# Fitting an antibody to a charged helix and its tail

Charged side chains make awkward handholds. Water already solvates them well, so a binder that covers one must repay the lost hydration with polar partners or snug packing nearby. This site, on a putative pterin-4-alpha-carbinolamine dehydratase from Methanobacteriaceae, posed that problem by mixing lysines and carboxylates with leucines and a phenylalanine. All structures here were computed, and the outcomes came from those models rather than from measurement.

Target sequence: MSLPQLLSQKEIEQNSSQLDNWSVLENRYLVSVFEFPDFVNALEFTVKVGLVAEEMQHHPEINLSWGKVALEITTDDMGGLTELDFLFALKVNKLFE

Starting antibody Fv: VH: EVQLQQSGAELVKPGASVKLSCTASGFSITTSSIHWVKQRPEQGLEWIGRIRLRLGSIKYDPKFQGKATITADTSSNSAYLQLSSLTSEDTAVYYCSRNNYLYDEDYWGQGTLVTVSA VL: DIQMTQSPSSLSASLGGKVTITCKASQDIYNDLAWYQHKPGKGPRLLIHYADKLQPGIPSRFSGSGSGRDYSFSISNLEPEDIATYYCLQDYYTSTFGGGTKLEIK

Numbering is sequential along each chain. Binder residues carry VH or VL, and unprefixed residues belong to the target. Each step applied a few swaps to the incumbent, the best design so far.

In the starting model, VH gripped Asp20 and the terminal Phe96 and Glu97, while VL lay along the helix bearing Leu87, Leu90 and Lys94.

## The tail and the helix face

After the first step, VH L55Y with VL D32G, the interface was plausibly less stable. VH Leu55 had nestled against Asn21, Asn93 and Phe96, and VL Asp32 had paired with Lys94. The antibody now docked differently, with the tyrosine against Tyr29, Thr74 and Asp76 and the glycine making no lasting contact. The starting design stayed.

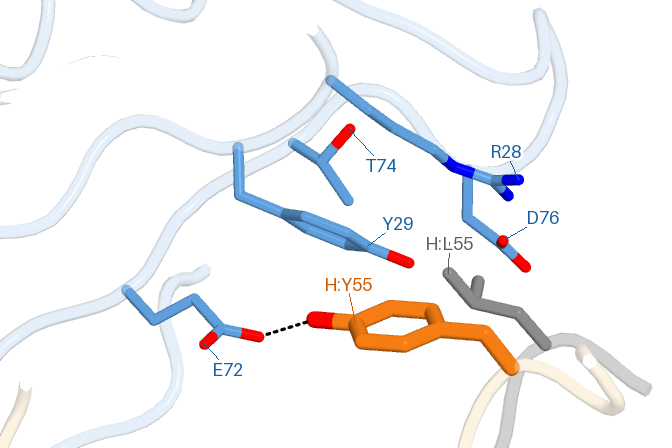
VH L55Y near Tyr29, Glu72, Thr74 and Asp76, with the old binder overlaid on the new pose (old side chain gray, new orange, target blue). Here and below, any dashes link polar atoms that lie close in one sampled model; the text counts only contacts that most of the models share.

The predicted outcome of VH R54Y/L102A with VL Y93K was a large loss of binding. The original residues had covered Phe96 and Glu97, Lys91 and Leu95, and the patch around Leu19, respectively. With all three changed, no reliable pose emerged.

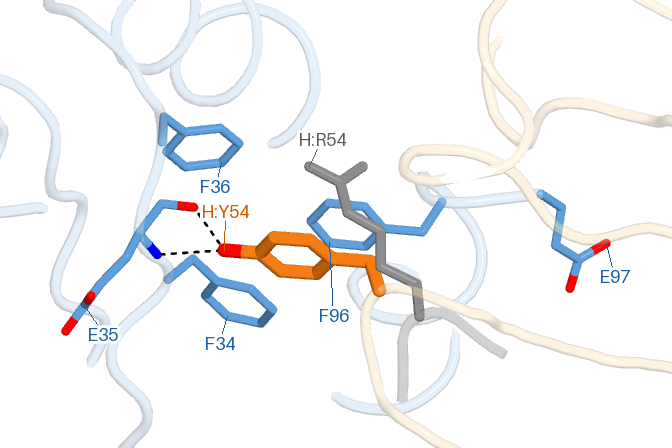
VH R54Y beside Phe36, Phe96 and Glu97.

VH Y103G with VL Y30R was a probable severe impairment. VH Tyr103 had rested on Lys48 and Leu95, and VL Tyr30 on Glu83 and Leu87. Losing both rings may have cost too much packing, but the docking was too uncertain to tell.

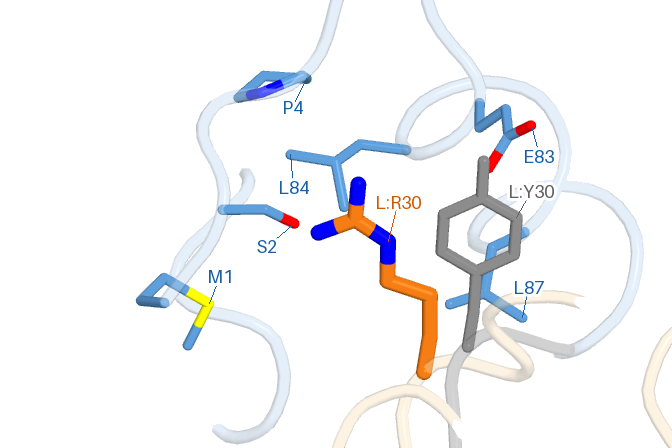
VL Y30R near Glu83, Leu84 and Leu87.

VH R54V/N100E left an interface that was plausibly far less stable, again without a trustworthy pose. VH Arg54 had hydrogen-bonded to the Phe96 backbone, which a valine side chain cannot do. VH Asn100 had bonded to Glu97, which a glutamate might repel.

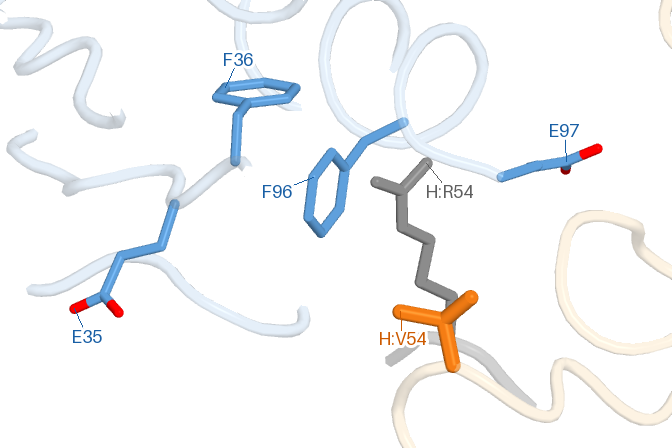
VH R54V overlaid on the earlier pose, near Phe96 and Glu97.

VH R54G with VL Y93F brought a large predicted loss. These swaps removed the arginine that had lain over the tail and the hydroxyl that had bonded to Asn15. The variant could not be placed with confidence, and the starting design remained the incumbent.

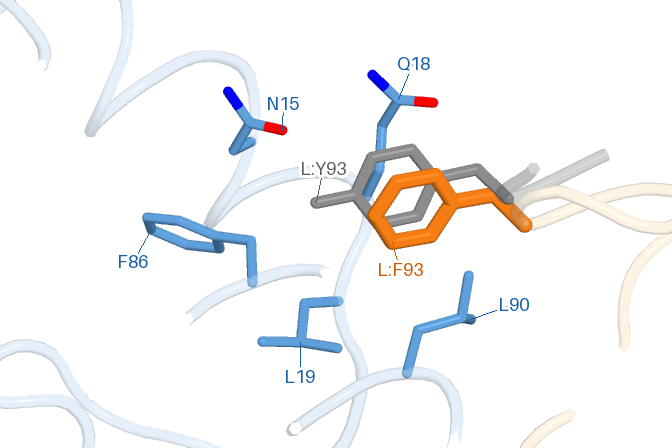
VL Y93F near Asn15, Gln18, Leu19 and Leu90.

## Lys94 and Asp20

VH S32K with VL D32L was a probable major improvement. VH position 32 only grazed Glu97, before and after. VL Leu32 packed against Lys94 where the aspartate had formed a salt bridge. A lysine has a greasy stem, and covering it may have suited a site where VL Asp91 already offered a countercharge, though the swaps were not tested separately. Both were carried forward.

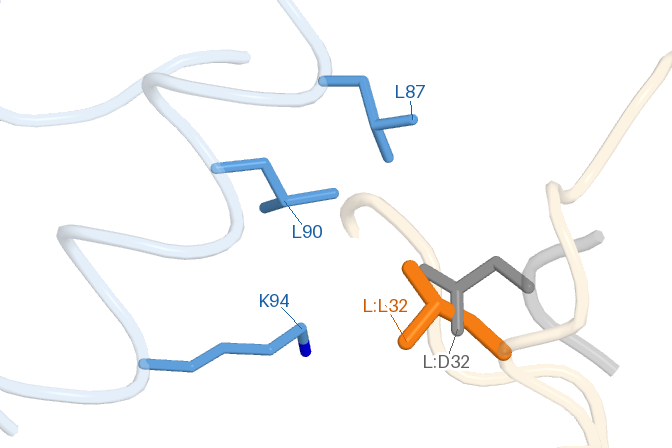
VL D32L beside Leu87, Leu90 and Lys94.

The interface after VH R50G with VL D28N was plausibly as stable as before. The glycine gave up a salt bridge to Asp20, and VH Arg52 lost its own, while the asparagine removed a negative charge near Glu83. Loss and relief may have cancelled. Neither swap was kept.

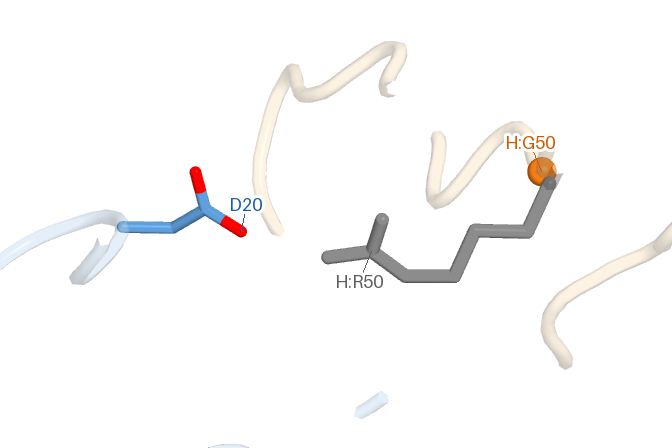
VH R50G opposite Asp20.

VL L32A/Y92N produced a large loss of predicted binding. Alanine no longer reached Lys94, and asparagine only brushed Leu87 and Leu90, where the tyrosine had packed. The VH salt bridges to Asp20 also vanished, suggesting that the effects spread across the interface. The incumbent stood.

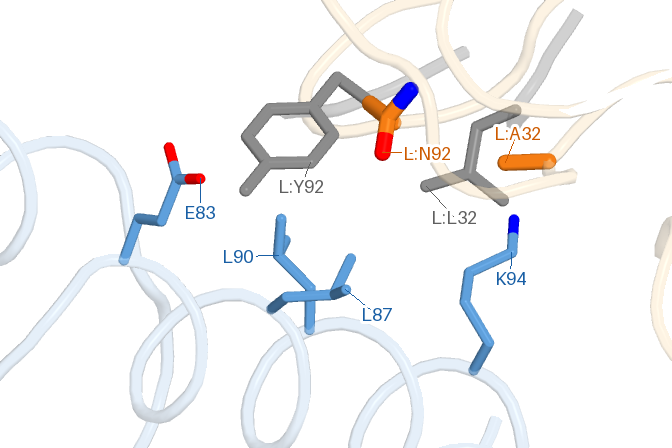
VL L32A/Y92N facing Glu83, Leu87, Leu90 and Lys94.

## Glu97 and the neighboring helices

VH S33A/L55M was a probable improvement. Alanine gave up the serine's hydrogen bond to Glu97. Methionine kept the leucine's contacts with Asn21, Asn93 and Phe96 and also reached Glu97. Its flexible, unbranched chain may have fitted this uneven surface better, although the gain belonged to the pair. This became the incumbent.

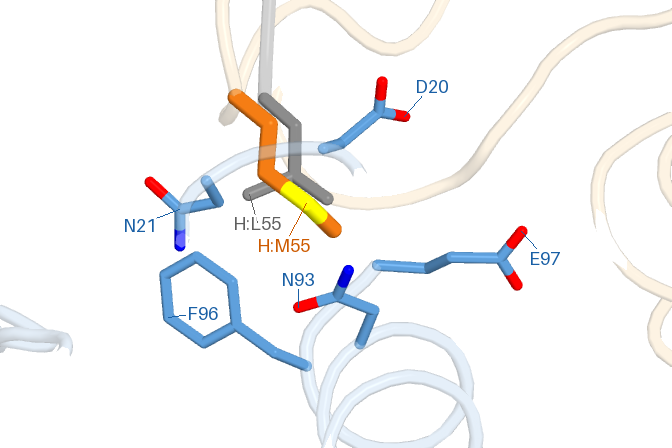
VH L55M among Asn21, Asn93, Phe96 and Glu97.

With VH T31Y and VL Y30R/L32I, the interface was plausibly much less stable. VH position 31 still hardly met the tail. VL Arg30 turned a hydrogen bond with Glu83 into a salt bridge, and VL Ile32 touched Leu90 as well as Lys94. These contacts did not explain the drop, and the swaps were discarded.

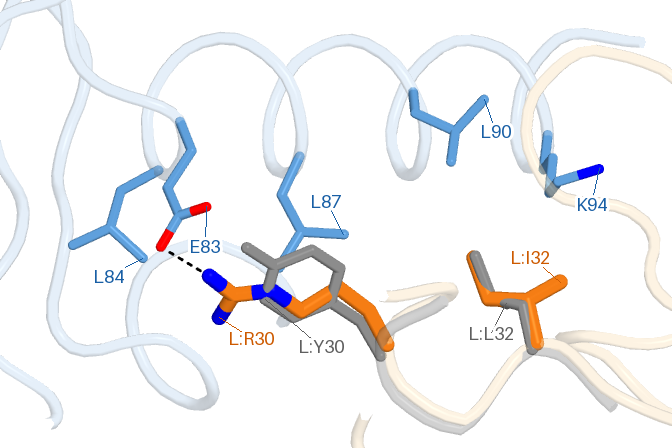
VL Y30R/L32I near Glu83, Leu87, Leu90 and Lys94.

The computed outcome of VL L32D/D91E was a large loss of binding. The restored aspartate paired with Lys91, abandoning the leucine's packing on Lys94, while the glutamate kept its predecessor's bonds to Lys94. VH Met55 lost touch with Asn21 and Glu97. Extra charge apparently did not make up for lost packing, and the incumbent stayed.

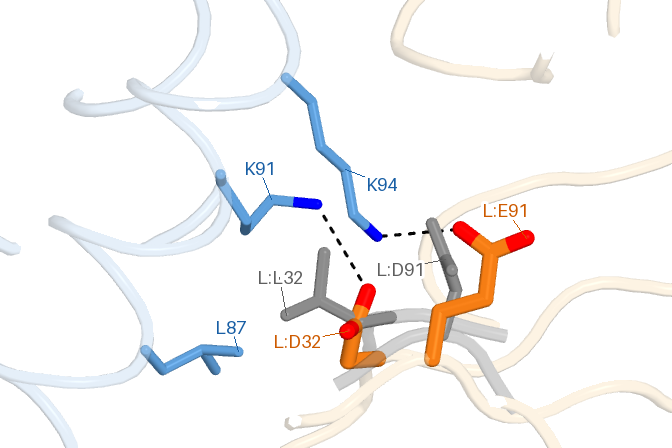
VL L32D/D91E near Leu87, Lys91 and Lys94, with the old binder overlaid on the new pose.

VH R50Q/R54I with VL Y93F was a probable impairment and was not kept. Glutamine lost the Asp20 salt bridge. Isoleucine and phenylalanine preserved their predecessors' packing but dropped the hydrogen bonds to the Phe96 backbone and Asn15, respectively. Shape alone seemed insufficient, even with VH Lys32 now pairing with Glu97.

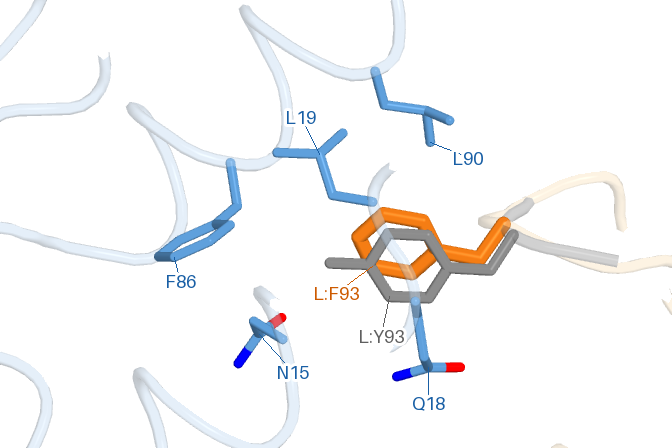
VL Y93F beside Asn15, Gln18, Leu19 and Leu90.

After VH R54F with VL D91E/Y93H, the interface was plausibly far less stable, and the pose shifted. Phenylalanine touched Phe96 without the arginine's hydrogen bond, and glutamate lost the Lys94 salt bridge. Histidine bonded to the Gln18 backbone instead of Asn15 and let go of Leu19. The incumbent was unchanged.

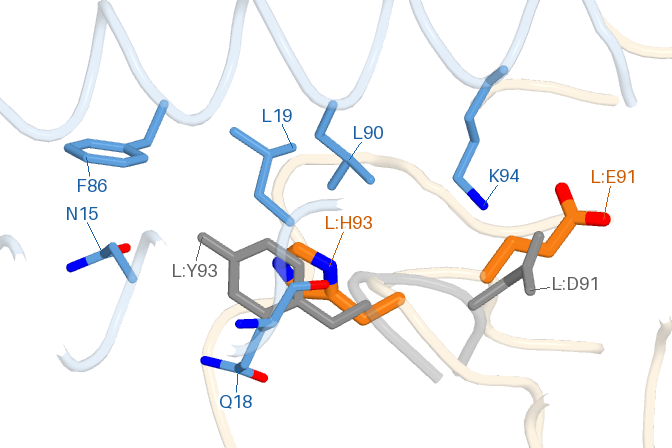
VL D91E/Y93H near Asn15, Gln18, Leu90 and Lys94.

## CDR-H3 and the end of the helix

VH N99G/Y101V/Y103L gave a predicted gain in binding. The first two positions had little or no target contact either way, and the leucine only skimmed Lys94 and Leu95, where the tyrosine had packed on Leu95. The benefit may have been indirect: VH Asn100 now packed against Lys94 and Glu97, and VL Tyr50 bonded to Glu55. All three swaps were carried forward.

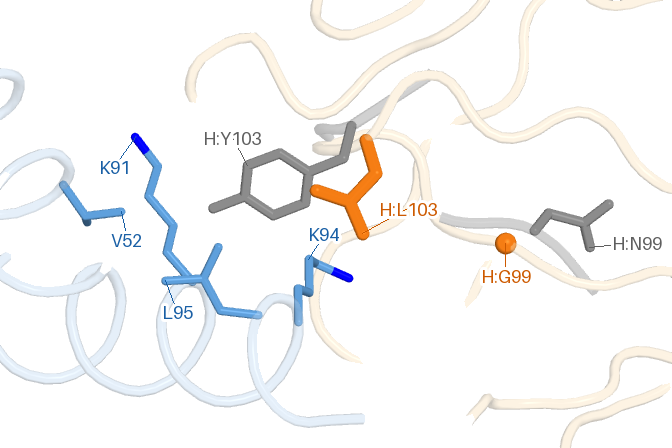
VH N99G/Y103L near Lys91, Lys94 and Leu95.

VH R52S with VL L32F/D91G was a probable severe impairment. Serine gave up the arginine's salt bridges to Asp20 and Glu97, and glycine lost the one to Lys94. Phenylalanine spread across Leu87, Leu90, Lys91 and Lys94, but that broader packing seemingly could not cover the deficit. The incumbent held.

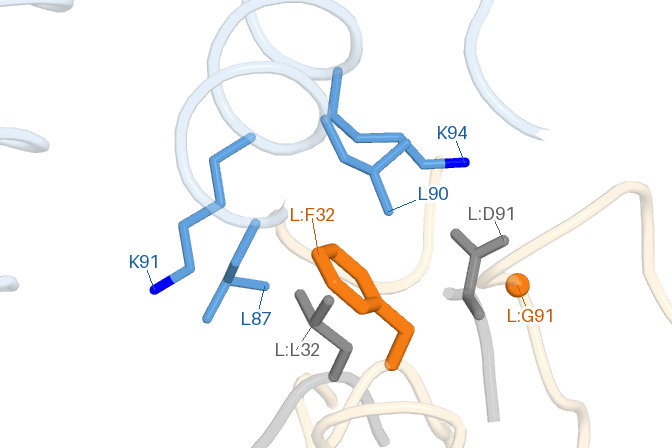
VL L32F/D91G against Leu87, Leu90, Lys91 and Lys94.

VH G99R/L103S left the interface plausibly as stable as before. The old residues had been marginal at the interface, and neither replacement made a lasting contact, which may explain the tolerance. Small gains and losses appeared around Lys94 and Glu97, and the swaps were not adopted.

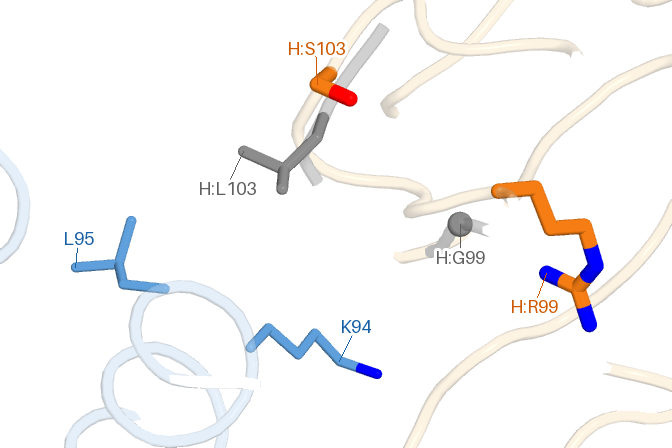
VH G99R/L103S near Lys94 and Leu95.

## What this target wants

The best design carried VH S32K/S33A/L55M/N99G/Y101V/Y103L and VL D32L. It had a confidently modelled interface and was predicted to bind far better than the start.

Final sequence: VH: EVQLQQSGAELVKPGASVKLSCTASGFSITTKAIHWVKQRPEQGLEWIGRIRLRMGSIKYDPKFQGKATITADTSSNSAYLQLSSLTSEDTAVYYCSRGNVLLDEDYWGQGTLVTVSA VL: DIQMTQSPSSLSASLGGKVTITCKASQDIYNLLAWYQHKPGKGPRLLIHYADKLQPGIPSRFSGSGSGRDYSFSISNLEPEDIATYYCLQDYYTSTFGGGTKLEIK

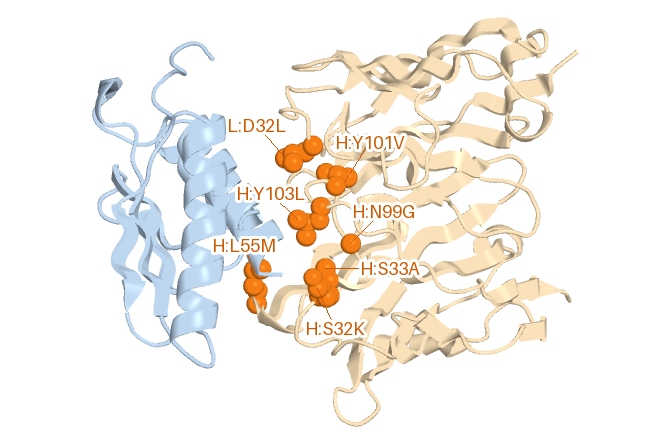
The final complex, with the target pale blue, the binder pale orange and side chains changed from the start as orange spheres.

Because swaps always came in groups, the lessons for single positions are inferences. The predictions favor meeting Lys94 with both a short carboxylate, VL Asp91, and a nonpolar neighbor, VL Leu32. At the tail they favor VH Arg52 pairing with Asp20 and Glu97, VH Arg54 bonding to the Phe96 backbone, polar VH Asn100 and flexible VH Met55. Along the helices they favor tyrosines at VL 30, 92 and 93, with VH Leu102 against Leu95. VH 99 and 103 appeared more forgiving.

The predictions discourage replacing VH Arg54, stripping the hydroxyl from VL Tyr93, putting arginine at VL 30 and altering VL Asp91. Smaller, beta-branched, aromatic and acidic replacements for VL Leu32 all appeared in poorer designs. Overall, the models preferred charge pairs backed by close packing, and a new salt bridge or a bigger ring was no guarantee of a gain.